# Fitting a helical minibinder to an ESAT-6-like protein

The target, an ESAT-6-like protein from Arthrobacter: MAAAEGTFDPAICAPHGFEVHDLARRVAQCADEADGVLSQLGRLLMEQWQSPAGDAYRRTLAVHMGSLRNARDALQEASAVVTRHAMELAAVTRRGF

The starting binder: NKSSRKFKSILKSAKELFNKSMKKFSSALSKIISVIEEAEEEADEEEREELEEAKAALEKSAESLEEAEEFFERLIANA

A model of the two together, with the target as the first chain:
């Protein structure tokens, strides 16, 4: 593993530190994947489909894309919470507790 | 040992937040898939392929969430 610029991640050094960092990364990856799908859906508005059904599709899709953004944001928050707790425990461990 | 019990308690709290996020994601995912499937009836071949790719990406995200949940549970059990 190449050490970038000589900086340590204290969360990796705590008990279970690698696994907790991996968990936070996996949760963040879920959020990134949702963000990628949101980008794909933004290009799939079916603008050639000009009918009441097509209009309903775009309106309904926009509503659910908003819900997906909210879920993506919550996943990002969950990942940050996991990372913060790991870092707090790493700090306690370094002090010899 | 106190450090293990505190860590386990923190993980359980974080898992509750993650579970709420998972529920929001699953609800949005299933509704978006339904809407995509309606659009596929009107899509040309290229559009249908892109819609199927978006649906597959959503399903992959659901699998990733399930894997993260299992990882959460494993860490809590081992803490």
């Amino acid at each position: 593993m190449a050490a970038a610029e000589g900086t340590f991640d204290p969360a990796i050094c705590a008990p279970h530190g690698f696994e907790v960092h991996d968990l936070a990364r996996r949760v963040a990856q879920c959020a990134d994947e949702a963000d990628g799908v949101l980008s794909q859906l933004g290009r799939l508005l079916m603008e050639q489909w000009q009918s009441p059904a097509g209009d309903a599709y775009r309106r309904t899709l926009a509503v659910h894309m908003g819900s997906l953004r909210n879920a993506r944001d919550a996943l990002q928050e969950a990942s940050a919470v996991v990372t913060r707790h790991a870092m707090e425990l790493a700090a306690v461990t370094r002090r010899g507790f | 040992n106190k450090s293990s019990r505190k860590f386990k308690s923190i993980l359980k709290s974080a898992k509750e937040l993650f579970n709420k996020s998972m529920k929001k994601f699953s609800s949005a995912l299933s509704k978006i898939i339904s809407v995509i499937e309606e659009a596929e009836e009107e899509a040309d071949e290229e559009e249908r392929e892109e819609l199927e790719e978006a649906k597959a990406a959503l399903e992959k995200s659901a699998e990733s969430l399930e894997e993260a949940e299992e990882f959460f549970e494993r860490l809590i059990a081992n803490a």

The site is mostly helical, with a loop bearing the target's Leu44, Met46 and Trp49. The 79-residue binder lays two helices along it. All structures and binding changes here are a model's predictions, not measurements. Each mutant is compared with the reference, the best design so far.

## Mutant 1

Q: Is phenylalanine in place of both Ala39 and Leu51, with valine in place of Arg74, predicted to improve the binder?

A: No, it is a large step backward. Both rings extend their contacts around the target's loop, while Val74 gives up the salt bridge to target Glu19. Crowding or the lost charge pair could be responsible.

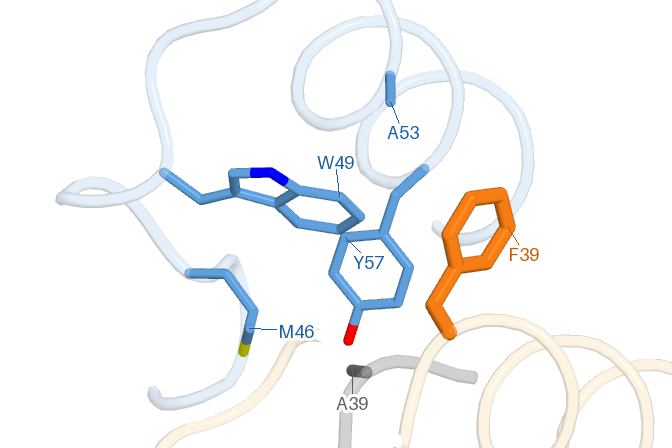
Phenylalanine in place of Ala39 near target Met46, Trp49 and Tyr57, with the old side chain gray, the new orange and the target blue. Only one of the repeated predictions is pictured each time, with dashes for its possible hydrogen bonds; the text goes by what most predictions agree on, which may be fewer bonds.

## Mutant 2

Q: What is the expected affinity change with tyrosine in place of Asn78?

A: None to speak of. The ring rests on target His16, which asparagine only grazes, but contact at the binder's tip seems to add little.

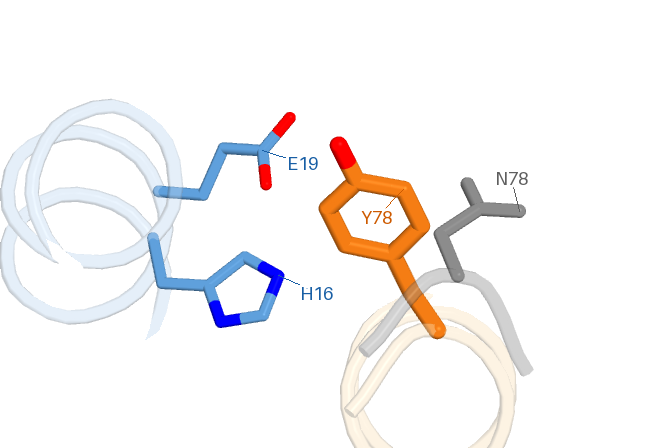
Tyrosine in place of Asn78, with target His16 and Glu19.

## Mutant 3

Q: Should valine in place of Ile36 go into affinity maturation?

A: It is optional; predicted binding holds steady. The shorter side chain only brushes target Leu41 and Tyr57, so isoleucine's firmer contact with Leu41 appears dispensable.

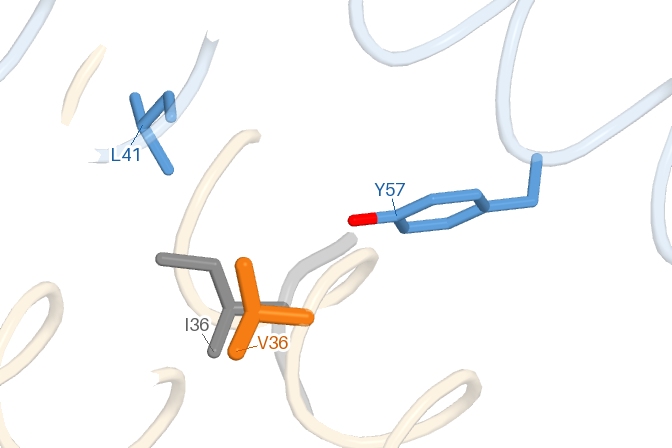
Valine in place of Ile36, with target Leu41 and Tyr57.

## Mutant 4

Q: Do methionine in place of Phe18, phenylalanine in place of Ala39 and lysine in place of Ala43 improve predicted binding?

A: No, it falls sharply. The original residues meet target Val27 and Leu75, Tyr57, and Met46, respectively. The mutant cannot be placed reliably, so there are no new contacts to interpret.

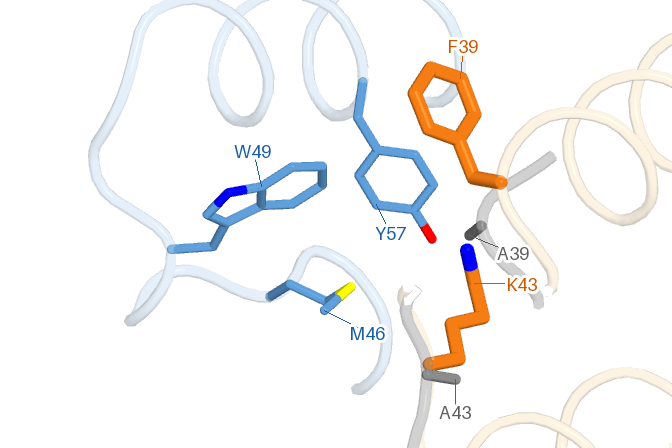
Phenylalanine in place of Ala39 and lysine in place of Ala43, with target Met46, Trp49 and Tyr57.

## Mutant 5

Q: How is affinity expected to change with glutamate in place of Phe18?

A: It decreases greatly, and the binding geometry becomes uncertain. Phenylalanine lies against the target's nonpolar Val27 and Leu75, where burying a charge is probably costly.

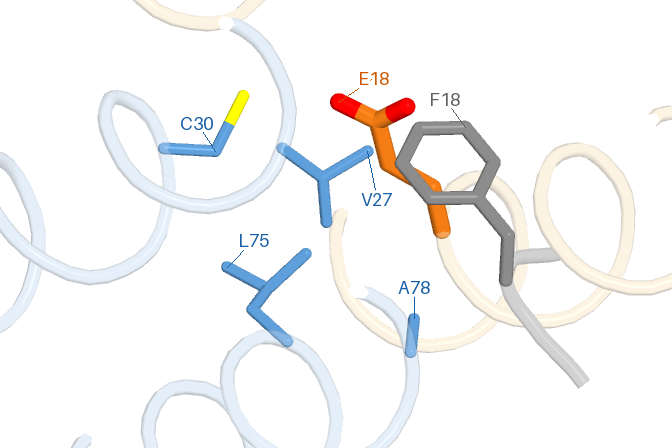
Glutamate in place of Phe18, with target Val27, Cys30, Leu75 and Ala78.

## Mutant 6

Q: Does valine in place of Ala68 belong in affinity maturation?

A: Yes; it boosts predicted binding and enters the reference. Alanine scarcely reaches target Leu23 and Val27. Valine settles against target Arg26, perhaps filling a gap beside its hydrocarbon stem, although binder Phe71 loses touch with target Glu19.

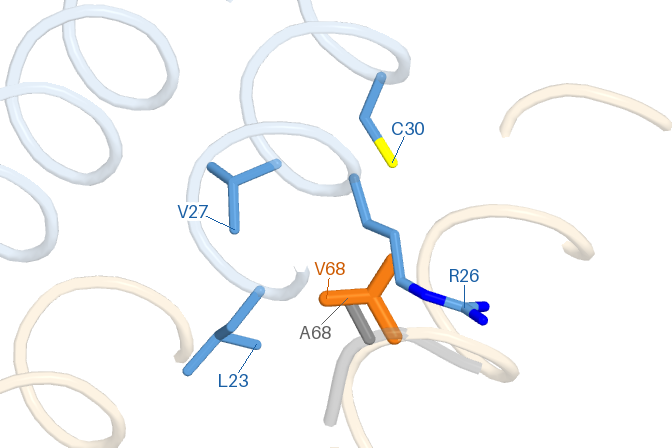
Valine in place of Ala68, with target Leu23, Arg26, Val27 and Cys30.

## Mutant 7

Q: Is aspartate in place of Ala39 a predicted improvement?

A: No, it is a step backward. Contact shifts from target Met46 to Trp49, while Tyr57 stays. This hydrophobic corner may prefer something small and uncharged, which also fits both mutants carrying Phe39.

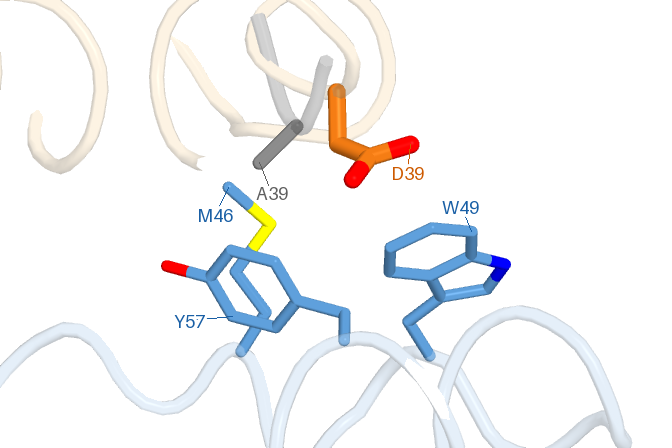
Aspartate in place of Ala39, with target Met46, Trp49 and Tyr57.

## Mutant 8

Q: What affinity change is expected from tyrosine in place of Ala54?

A: A large decrease. Alanine sits lightly by target Gln40, Leu41 and Leu44. Tyrosine presses on Gln40 and Leu44, and binder Leu65 leaves target Leu75, suggesting that the ring wedges the helices apart.

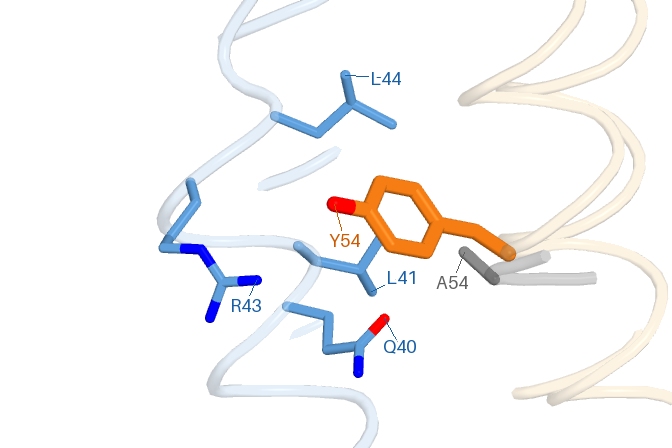
Tyrosine in place of Ala54, with target Gln40, Leu41, Arg43 and Leu44.

## Mutant 9

Q: Should we take forward histidine in place of Lys31, isoleucine in place of Leu65 and glutamine in place of Phe71?

A: No; predicted binding suffers badly. His31 keeps target His64, but Ile65 loses target Leu75. Gln71 hydrogen-bonds to target Asp22 while giving up Arg26. Lost packing may outweigh the new bond, though no single swap can be blamed.

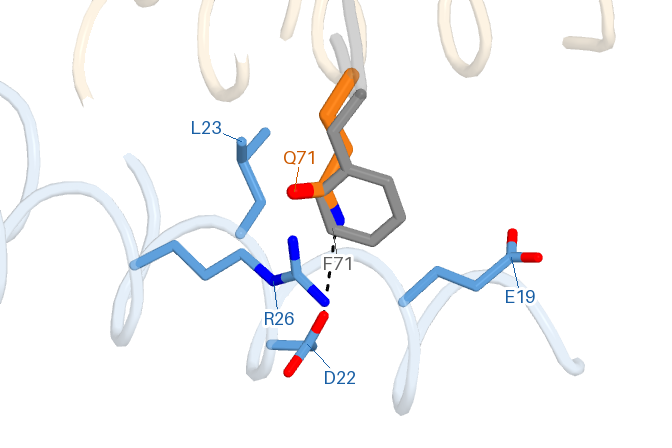
Glutamine in place of Phe71, with target Glu19, Asp22, Leu23 and Arg26.

## Mutant 10

Q: Are methionines in place of Lys6 and Phe18, with isoleucine in place of Ser64, predicted to beat the reference?

A: No, they fall far behind. Met6 finds new partners in target Glu88, Leu89 and Val92. However, Met18 loses target Leu75, and Ile64 cannot make serine's hydrogen bond to target Glu33. Either loss could matter.

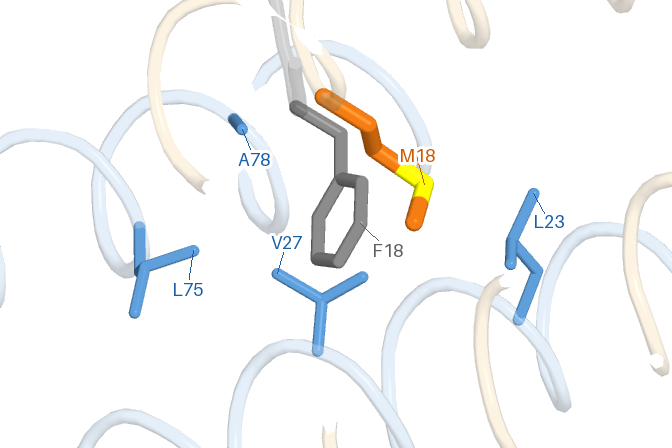
Methionine in place of Phe18, with target Leu23, Val27, Leu75 and Ala78.

## Mutant 11

Q: What is the expected effect on affinity of leucine in place of Ser61?

A: An increase, making this the new reference. Serine just skims target Glu33 and Val37, whereas leucine nestles against Cys30 and Ala34. Binder Phe25 gains contacts too, so better nonpolar packing plausibly helps in this setting.

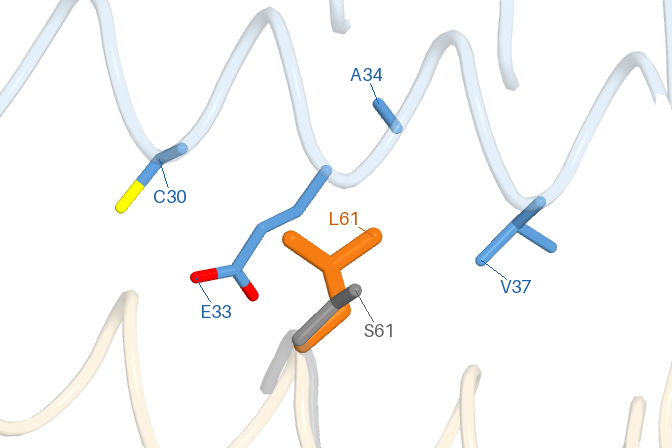
Leucine in place of Ser61, with target Cys30, Glu33, Ala34 and Val37.

## Mutant 12

Q: Is isoleucine in place of Ala54 worth taking forward?

A: No; it undermines predicted binding. It turns light contacts with target Gln40, Leu41 and Leu44 into close ones, yet space seems tight. The larger tyrosine costs even more here.

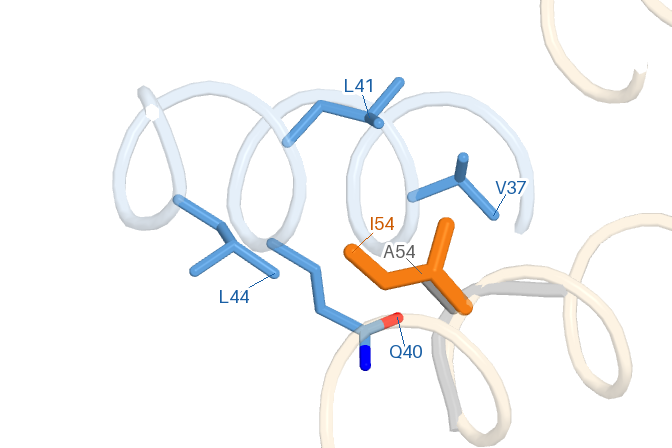
Isoleucine in place of Ala54, with target Val37, Gln40, Leu41 and Leu44.

## Mutant 13

Q: Do serine in place of Phe7, histidine in place of Lys15 and isoleucine in place of Lys24 make a predicted improvement?

A: Yes, and all three join the reference. Ser7 trades packing on target His16 and Val20 for hydrogen bonds to His16 and His85. Ile24 keeps target Ala71 and adds Ser67 and Asn70. Position 15 has no lasting target contact either way. The hydrogen bonds or the broader packing may help, but the credit belongs to the set.

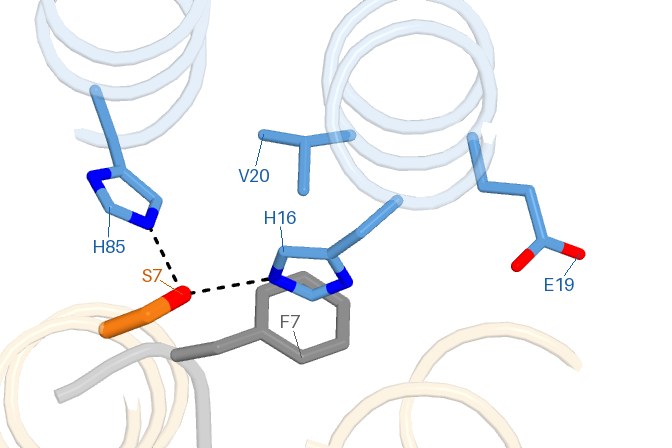
Serine in place of Phe7, with target His16, Glu19, Val20 and His85.

## Mutant 14

Q: What affinity change should we expect from threonine in place of Glu42?

A: Essentially none. Threonine keeps target Trp49 and releases Met46, suggesting that neither length nor charge is essential here.

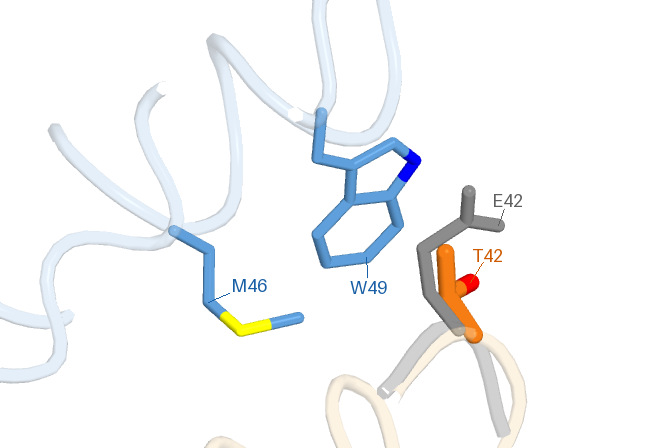
Threonine in place of Glu42, with target Met46 and Trp49.

## Mutant 15

Q: Should methionine in place of Leu17 go into affinity maturation?

A: It is optional; modelled binding is about equal. Methionine keeps target Glu77 and Ala78 and adds Val81. Either nonpolar side chain seems adequate.

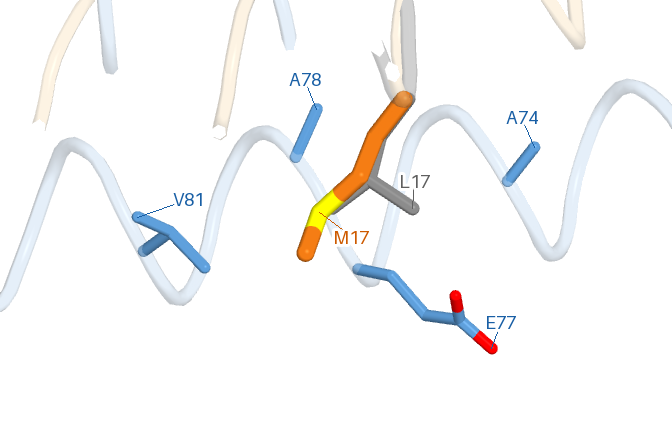
Methionine in place of Leu17, with target Ala74, Glu77, Ala78 and Val81.

## Mutant 16

Q: Are isoleucine in place of Val35, lysine in place of Glu42 and alanine in place of Leu61 predicted to improve matters?

A: No, the result is roughly equal. Ile35 adds the target's Leu61, Lys42 retains only target Trp49, and Ala61 withdraws from target Cys30 and Ala34. Gains may offset losses, so the binder's Leu61 appears helpful but not indispensable.

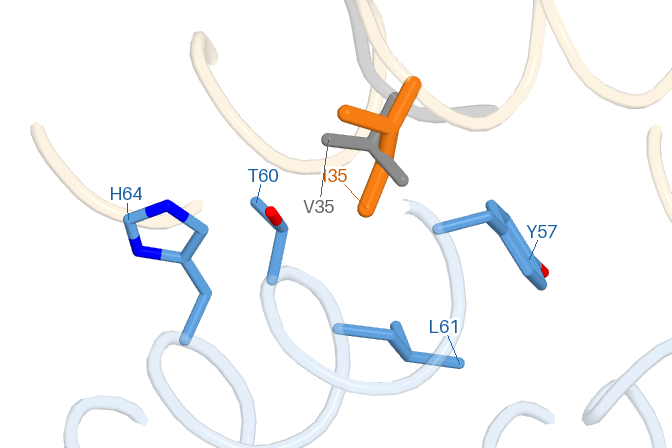
Isoleucine in place of Val35, with target Tyr57, Thr60, Leu61 and His64.

## Mutant 17

Q: How is affinity expected to respond to tyrosine in place of Ala14, with methionines in place of Ile32 and Leu65?

A: It decreases. Tyr14 spreads from target Val81 onto Ala78 and Val82, Met32 loses target Leu41, and Met65 keeps leucine's partners. Binder Ser7 also loses its hydrogen bond to target His16. The ring may displace this end of the helix, but it is not tested alone.

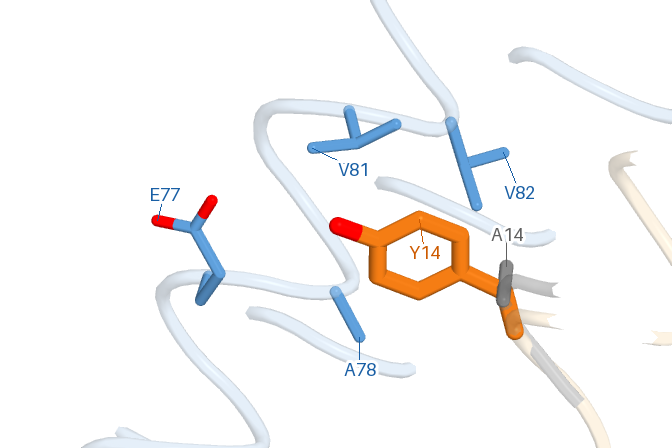
Tyrosine in place of Ala14, with target Glu77, Ala78, Val81 and Val82.

## Mutant 18

Q: Does methionine in place of Ala57 merit affinity maturation?

A: It is optional; predicted binding hardly moves. Methionine lies across target Gly36, Val37 and Gln40, a patch alanine scarcely reaches. The contacts do not explain why this brings no gain.

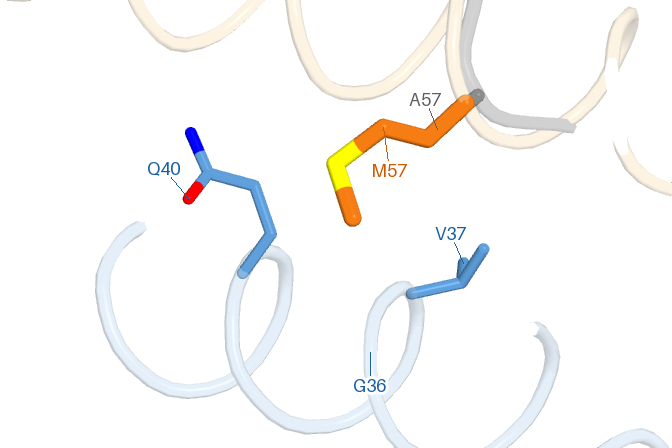
Methionine in place of Ala57, with target Gly36, Val37 and Gln40.

## What the target wants

The best design is mutant 13, which carries Ser7, His15, Ile24, Leu61 and Val68. It is predicted to bind far better than the start, with a confidently modelled interface.

Its sequence: NKSSRKSKSILKSAHELFNKSMKIFSSALSKIISVIEEAEEEADEEEREELEEAKAALEKLAESLEEVEEFFERLIANA

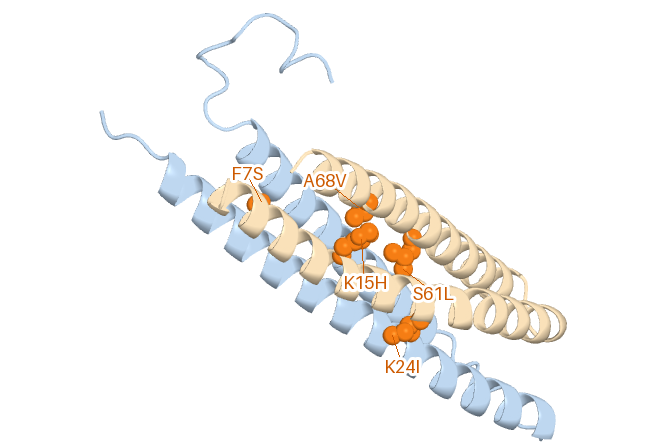
The whole final complex, target pale blue and binder pale orange, with side chains that differ from the start as orange spheres.

The predictions favor a nonpolar middle: binder Phe18 against target Val27 and Leu75, binder Leu61 by target Cys30 and Ala34, and binder Val68 against target Arg26. Keeping the binder's Leu65, Phe71 and the hydrogen-bonding Ser64 looks prudent, though they are changed only in combinations.

The predictions also favor a small polar Ser7 by the target's histidines together with Ile24 and His15, supported only as a set. Binder positions 17, 36, 42, 57 and 78 tolerate the swaps tried.

Near the target's loop, alanine is favored at binder positions 39 and 54. The swaps to avoid are charge at 18 or 39 and bulk at 54, and probably at 39 too. On this target, extra contact alone does not ensure better predicted binding.